Mutations of a nanobody against an Amycolatopsis protein

Target, a polyketide cyclase / dehydrase and lipid transport protein: MSDIRRISPTEWVVYRGERFPAEITLPDRAELRRKGAAAVTVPITELDEWYSIRTWGTFLEHEFEVVDERDGRYSLFMMSGDGKWAERVWAEPEAHPEVAFQRMDRMTFVAVAPKHMVTGFREVRSDILPSYVARLKETDES

Starting nanobody (both chains numbered sequentially): QVQLQESGGGLVQAGGSLRLSCAASGNTSPTKYMGWYRQAPGKEREFVAAIFRDGYKRYADSVKGRFTISRDNAKNTVYLQMNSLKPEDTAVYYCASENGSYWGQGTQVTVSS

Computed backbone of the complex, before any changes:
């Protein structure tokens, strides 16, 4: 039995010691989503932390980013895909009749698949604020 | 059923800017995956940018720093701000949603040198 999983928000910030899901707009805007209240916008430079949580899963022996969950299905995204894998799997579209699969370009693949076809879930946290700060210092040190 | 309508294309000189819009209508949820793709004559369609449910964004390397994707959930509209346009950006630009199940009819962008 595959796990039924609610997909975590992807971008997170800590502002004044409190954690929020956020939408980041470069160069310096963070929109903090607050439970039961209107969103608040603060400068990225005022954040204590900014990190992502990306969810990955295995679909047909290849790793995809899991970007949404709805109605018993996952939405899957791969931007730098394996072209040989795609040619092999989708040469016979009847092999996977329950999957809505699209090759958006040579290397970009999207799919909507029943939950049971996606396994091996893992969340990967990436701390973004240090890299952002480093880029600001590079720009200032011209 | 979801219907997508692109707008905002046109003719612009190199170095100029355009803002494309993709309005979604029909049986929609508030926020969904939305993406921009483009196709130049004689070339394969290529990914440009995507915005996901919680505002997470991805860009093709060729447009990073020049293009910005954004959305207005109240209007069910996604935007592509295109700055520092180059002749190589000339293409029909399409928006797509629902993991490619729905596409707009496209809007022409032409960048003259």
């Amino acid at each position: 039995m595959s796990d039924i999983r609610r997909i975590s928000p992807t971008e997170w910030v800590v502002y004044r010691g409190e954690r929020f899901p956020a939408e980041i707009t470069l160069p310096d805007r963070a929109e903090l989503r607050r439970k039961g209240a209107a969103a608040v916008t603060v400068p990225i430079t005022e954040l204590d932390e900014w990190y992502s949580i990306r969810t990955w899963g295995t679909f047909l022996e290849h790793e995809f980013e899991v970007v949404d969950e709805r109605d018993g299905r996952y939405s899957l995204f791969m931007m730098s895909g394996d072209g040989k894998w795609a040619e092999r799997v989708w040469a016979e579209p009847e092999a996977h009749p329950e999957v809505a699969f699209q090759r958006m370009d040579r290397m970009t693949f999207v799919a909507v698949a029943p939950k049971h076809m996606v396994t091996g879930f893992r969340e990967v946290r990436s701390d973004i604020l240090p890299s952002y700060v480093a880029r600001l210092k590079e720009t200032d040190e011209s | 059923q979801v219907q997508l309508q692109e707008s905002g294309g046109g003719l612009v000189q190199a170095g100029g800017s355009l803002r494309l819009s993709c309005a979604a209508s029909g049986n929609t949820s508030p926020t969904k995956y939305m993406g921009w793709y483009r196709q130049a004559p004689g070339k394969e369609r290529e990914f440009v940018a995507a915005i996901f449910r919680d505002g997470y964004k991805r860009y093709a390397d060729s447009v990073k720093g020049r293009f910005t994707i954004s959305r207005d959930n109240a209007k069910n509209t996604v935007y592509l701000q295109m700055n520092s346009l180059k002749p190589e950006d000339t293409a029909v630009y399409y928006c797509a949603s629902e993991n490619g199940s729905y596409w707009g009819q496209g809007t022409q962008v032409t960048v003259s040198s």

All structures and effects on binding were inferred from computed models, not measured.

(1) The starting binder, as the first incumbent, received F52W, Y56N and K57T in CDR2. Phe52 had packed against target Val67 and Phe77, Tyr56 against target Thr10 and Glu11, and Lys57 had paired with target Glu23. Predicted binding was essentially unchanged, and the incumbent stayed. In a different pose, Trp52 met target Arg54, Phe77 and Met79, perhaps offsetting the lost salt bridge.

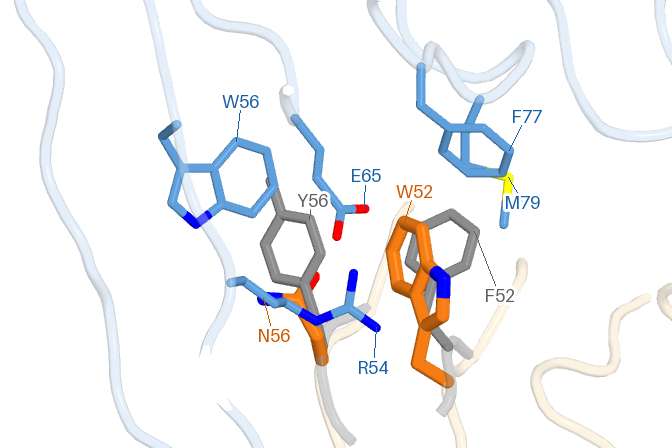
Y56N and F52W near target Arg54, Trp56 and Phe77, with the old binder laid onto the new pose (old side chains gray, new orange, target blue). Each close-up shows one of several predicted models, with close polar atoms joined by dashes; the description keeps to bonds found in a majority of the models.

(2) S29T (CDR1), I51T and R53A (CDR2) replaced largely unengaged residues; only Arg53 had grazed target Asp68. This binder was predicted to stick far worse than the incumbent. No reliable pose emerged. The sparse original contacts did not explain this, although Ile51 usually supports a nanobody's core.

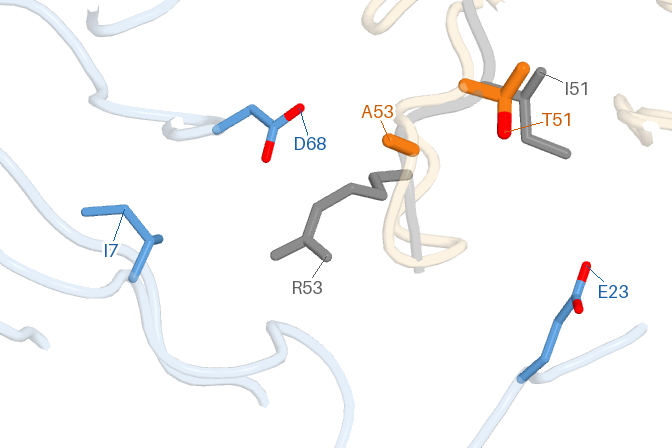
R53A and I51T with target Ile7, Glu23 and Asp68.

(3) D54E accompanied A96L, E98K and G100L in CDR3. Asp54 had made a backbone hydrogen bond with target Arg33, while the others lay at the interface's fringe. The mutations produced much looser predicted binding than the incumbent's. The pose was uncertain, possibly because leucines crowded a loop built around small residues.

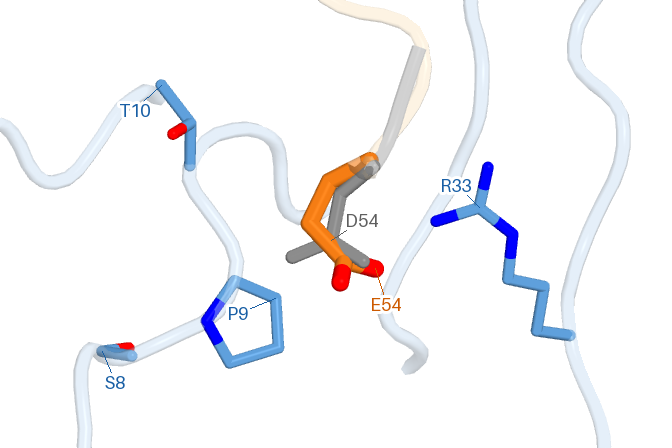
D54E laid onto the earlier pose, near target Thr10 and Arg33.

(4) D54G and R58L removed two CDR2 charges. Arg58 had formed a salt bridge with target Glu65, close to the like-charged target Arg54. Predicted affinity was lower. Leu58 packed against target Glu65, Val67 and Phe77, but the pose shifted and Lys57 lost its salt bridge. Leucine offered the target's carboxylate no polar partner, which may have contributed.

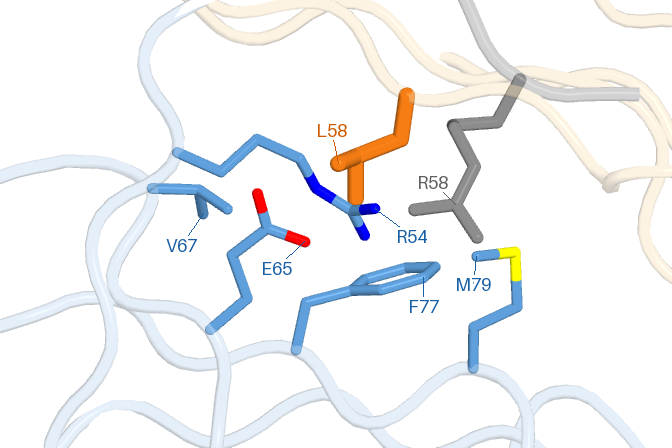
R58L with target Arg54, Glu65, Val67 and Phe77.

(5) S29N altered a non-contacting residue, F52L removed the ring lying on target Val67 and Phe77, and Y56F removed a hydroxyl beside target Thr10. The combination was strongly detrimental to predicted binding. No dependable pose was found; leucine may have covered the hydrophobic patch too poorly.

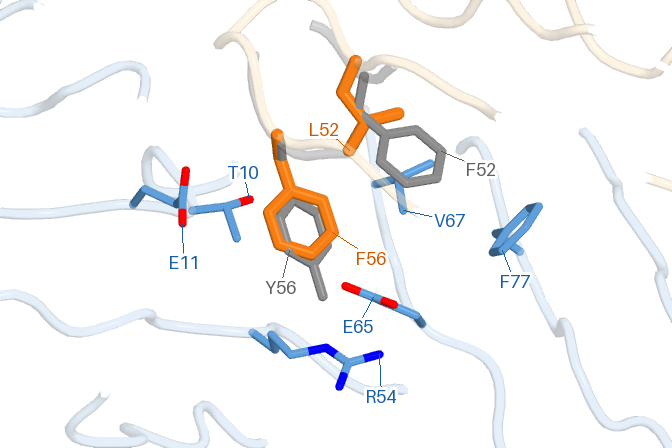
Y56F and F52L laid onto the earlier pose, near target Thr10, Val67 and Phe77.

(6) Y56W enlarged the ring against target Thr10 and Glu11, while Y59V and A96D changed residues that brushed target Met79 and Met104, respectively. The variant behaved as a compromised binder in the prediction. Its placement was unresolved, leaving the cause open, though a charge beside methionine could be unfavorable.

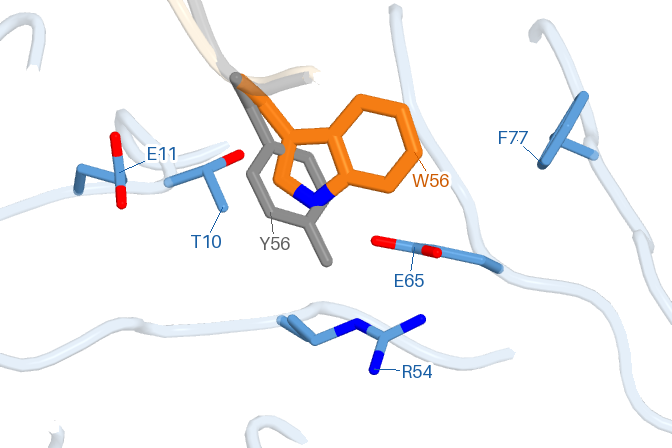
Y56W laid onto the earlier pose, near target Thr10 and Glu11.

(7) F52W and Y56N returned, now with D54S and N99F. The old CDR2 residues had contacted target Val67, Phe77, Arg33, Thr10 and Glu11; Asn99 had only skimmed target Gln102, Val110 and Val112. The set improved predicted binding and was carried forward. In a shifted pose, Ser54 and Asn56 hydrogen-bonded to the backbone of target Val67, Asn56 also bonded to target Thr10, and Phe99 packed against target Ala100 and Val112. These gains apparently outweighed Lys57's lost salt bridge. Comparison with variant 1 suggested that D54S, N99F or keeping Lys57 mattered.

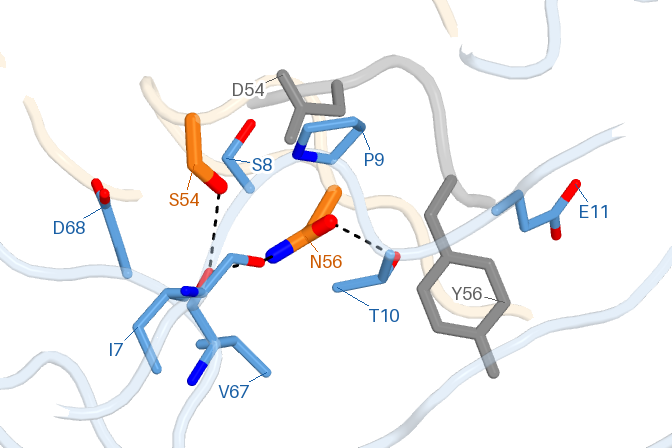
Y56N and D54S with target Ser8, Thr10, Val67 and Asp68.

(8) W52Y and S54K were combined with G100S and S101M. Trp52 had covered target Val67, Asp68 and Phe77, Ser54 had bonded to target Ser8 and Val67, and the CDR3 pair had made little or no contact. The binder was expected to hold far less well than the incumbent. It lacked a credible pose, perhaps because lysine could not reproduce serine's short-range bonding.

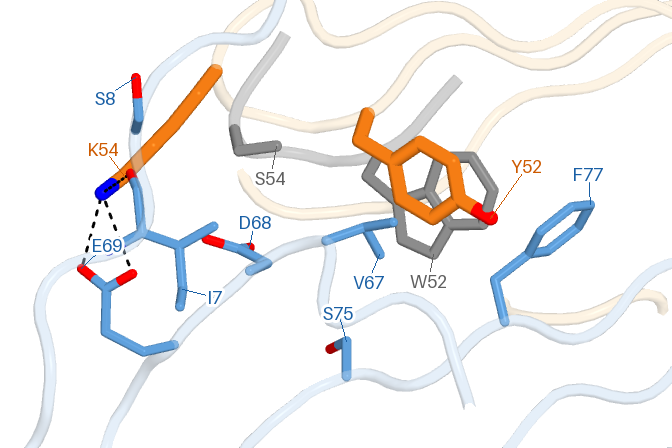
W52Y and S54K with target Ser8, Val67, Asp68 and Phe77.

(9) R58N shortened the residue that lay between target Glu65 and Arg54, and S101N changed one without steady contacts. Together they produced tighter predicted binding, giving a new incumbent. Asn58 hydrogen-bonded to target Glu65 and packed against Phe77, Lys57 gained a backbone bond to target Arg54, and Asn101 remained unengaged. A neutral amide plausibly satisfied the glutamate without repelling the arginine.

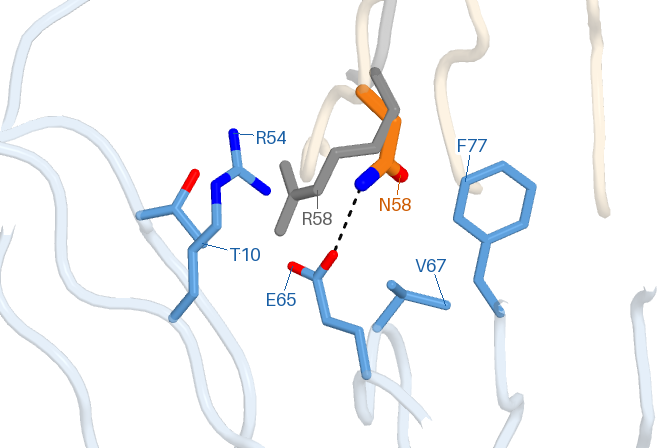
R58N with target Arg54, Glu65 and Phe77.

(10) W52Y shrank the ring spanning target Val67, Ser75, Phe77 and Val110, and N58D charged the partner of target Glu65. Predicted affinity was much lower. No pose could be trusted. Aspartate would be expected to repel the glutamate, although W52Y, shared with variant 8, was also suspect.

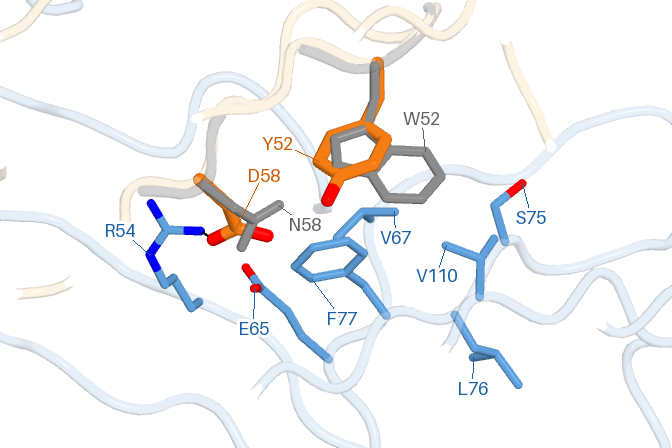
N58D and W52Y with target Glu65, Val67, Phe77 and Val110.

(11) S54T, N56Q, N58M and Y59F altered CDR2's hydrogen bonds to target Val67 and Glu65, along with a tyrosine grazing target Met79. They were highly detrimental to modelled binding. The binder had no well-defined position, suggesting that this polar network depended on side-chain length and hydrogen-bond donors.

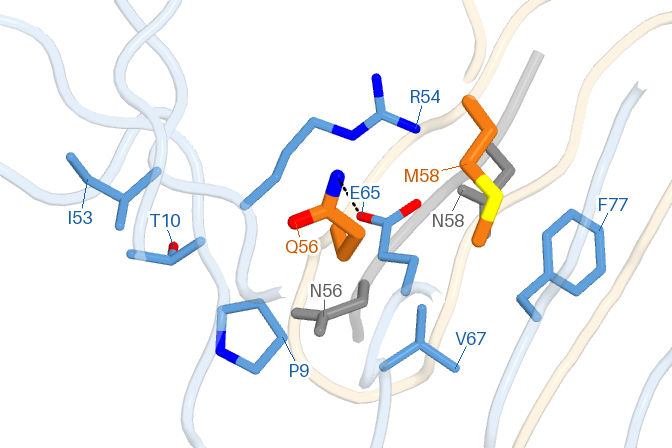
N56Q and N58M with target Thr10, Glu65 and Val67.

(12) R53K, N58S, Y59A and F99Y came together. Arg53 had paired with target Asp68, Asn58 had bonded to target Glu65, Tyr59 had been peripheral, and Phe99 had contacted target Gln102, Val110 and Val112. The variant was modelled as a poorer binder. Ser58 kept the hydrogen bond, but Lys53 disengaged and Tyr99 retained only target Val112. Trp52 also left target Val110, so thinner packing was a plausible cause.

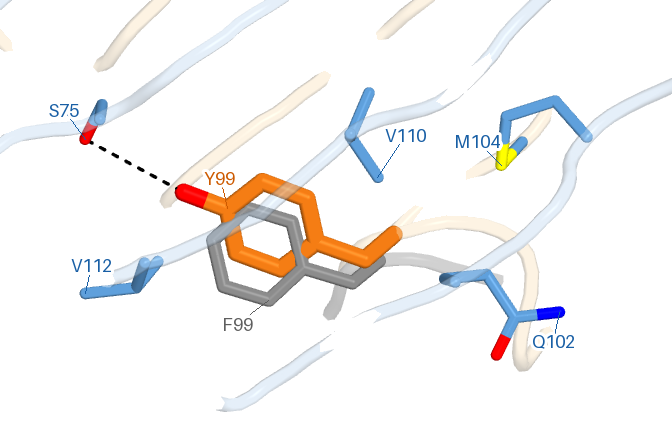
F99Y with target Gln102, Val110 and Val112.

(13) Y33V removed a CDR1 ring loosely adjoining target Met104 and Val110, and S54T added a methyl beside target Val67 and Asp68. The pair weakened predicted binding. Thr54 preserved serine's contacts, but Val33 made none, the pose shifted, and framework Arg45 and Trp103 lost target Met104. Tyr33 may have helped to seat the binder.

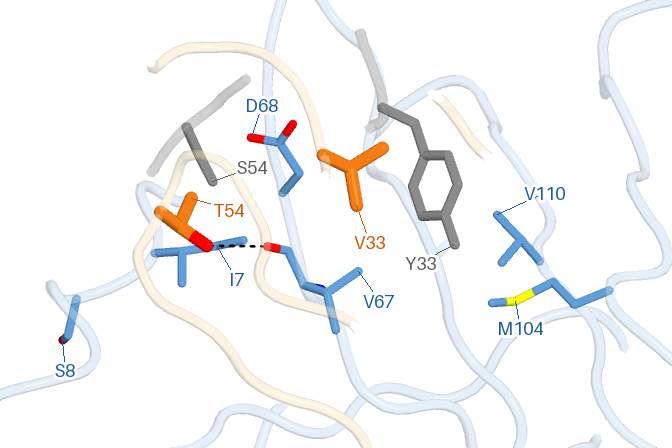
S54T and Y33V with target Val67, Asp68, Met104 and Val110.

(14) T31I and K32Y in CDR1 and E98S in CDR3 replaced residues with no steady target contact. This binder was predicted to stick better and became the incumbent. Tyr32 packed against target Val112, and the backbones of Gly100 and Asn101 bonded to target Gln102, although Arg53 lost its salt bridge. Ile31 remained free. The added ring probably extended hydrophobic coverage, while the smaller Ser98 may have let CDR3 settle closer.

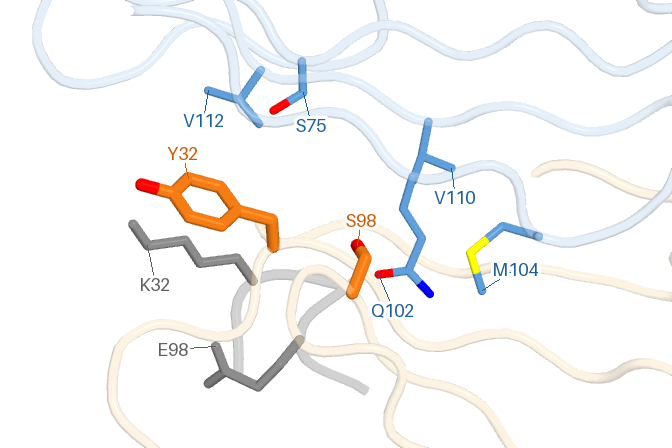
K32Y and E98S with target Gln102, Val110 and Val112.

(15) Y33Q replaced a ring now resting on target Phe77 and Val110, and N56D changed the amide bonded to target Thr10 and Val67. The mutations gave looser predicted binding. Gln33 made only marginal contact, Asp56 lost its hydrogen bonds, and CDR3's bonds to target Gln102 disappeared. Aspartate's inability to donate to backbone carbonyls was one likely factor.

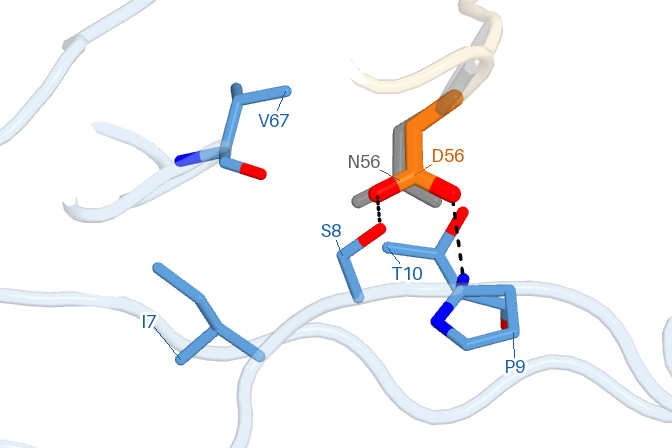
N56D with target Thr10 and Val67.

(16) N58Y replaced the amide bonded to target Glu65, and S98N enlarged a residue just reaching target Gln102 and Val110. Computed affinity was far lower. Tyr58 packed against target Glu65, Val67 and Phe77 without the hydrogen bond, while Lys57 lost target Arg54 and Tyr32 lost target Val112. As with Leu58, packing seemed a poor substitute for polar pairing.

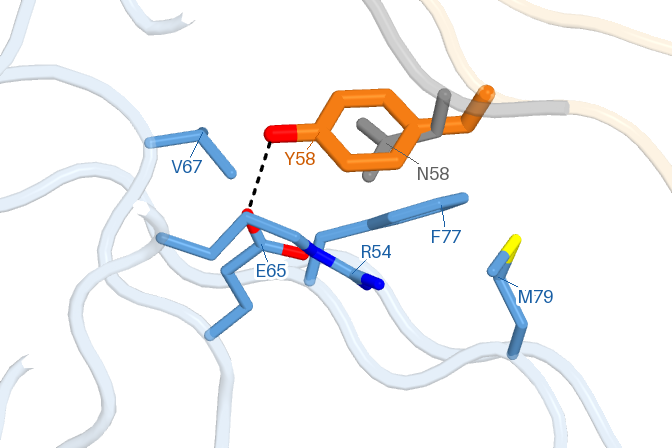
N58Y with target Arg54, Glu65, Val67 and Phe77.

(17) Y32P, N58R, S97I and F99Y were combined. Tyr32 and Phe99 had shared target Val112, Asn58 had bonded to target Glu65, and Ser97 had brushed target Gln102. The set was detrimental to predicted binding. Pro32 made no steady contact, Arg58 regained its salt bridge but again neighbored target Arg54, and Tyr99 bonded to target Ser75 while covering less surface. Reduced packing and renewed repulsion probably both contributed.

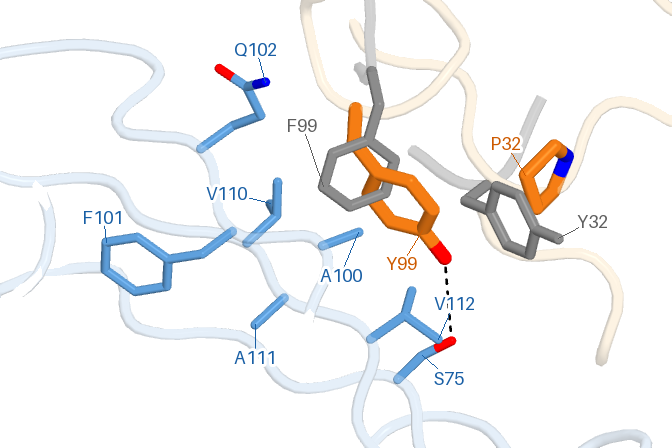
F99Y and Y32P with target Ser75, Val110 and Val112.

Variant 14, which accumulated the mutations of variants 7 and 9, was the best overall, with a confidently modelled interface and far better predicted binding than the start: QVQLQESGGGLVQAGGSLRLSCAASGNTSPIYYMGWYRQAPGKEREFVAAIWRSGNKNYADSVKGRFTISRDNAKNTVYLQMNSLKPEDTAVYYCASSFGNYWGQGTQVTVSS

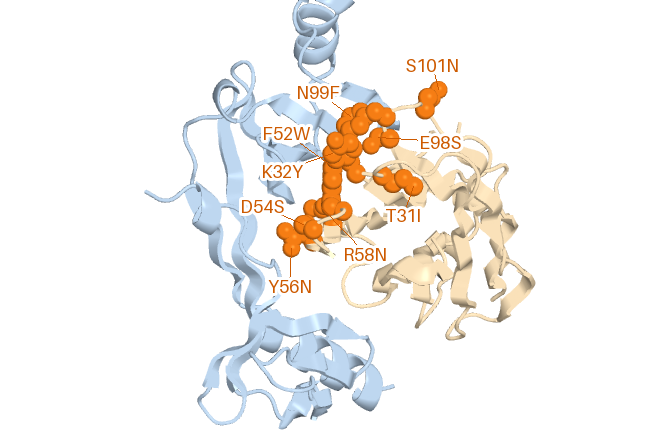
The final complex, with the target pale blue, the binder pale orange and side chains that differ from the start as orange spheres.

Because mutations came in groups, individual preferences remained inferences. The predictions favored aromatic coverage of the target's exposed strands: binder Trp52 over Val67, Phe77 and Val110, Tyr33 over Phe77 and Val110, and Tyr32 and Phe99 around Val112. They also favored short, neutral hydrogen-bond donors in CDR2, with Ser54 and Asn56 at the backbone of target Val67 and Asn58 at target Glu65.

In the final model, Lys57 again paired with target Glu23, and the CDR3 backbone held target Gln102. The unmutated framework supplied the rest: Tyr37, Arg45 and Trp103 at target Met104, Phe47 on target Phe77 and Met79, and Glu44 paired with target Arg106.

The predictions disfavored variants with charged or bulky residues at binder positions 54, 56 and 58, smaller side chains at 33 and 52, or tyrosine in place of Phe99.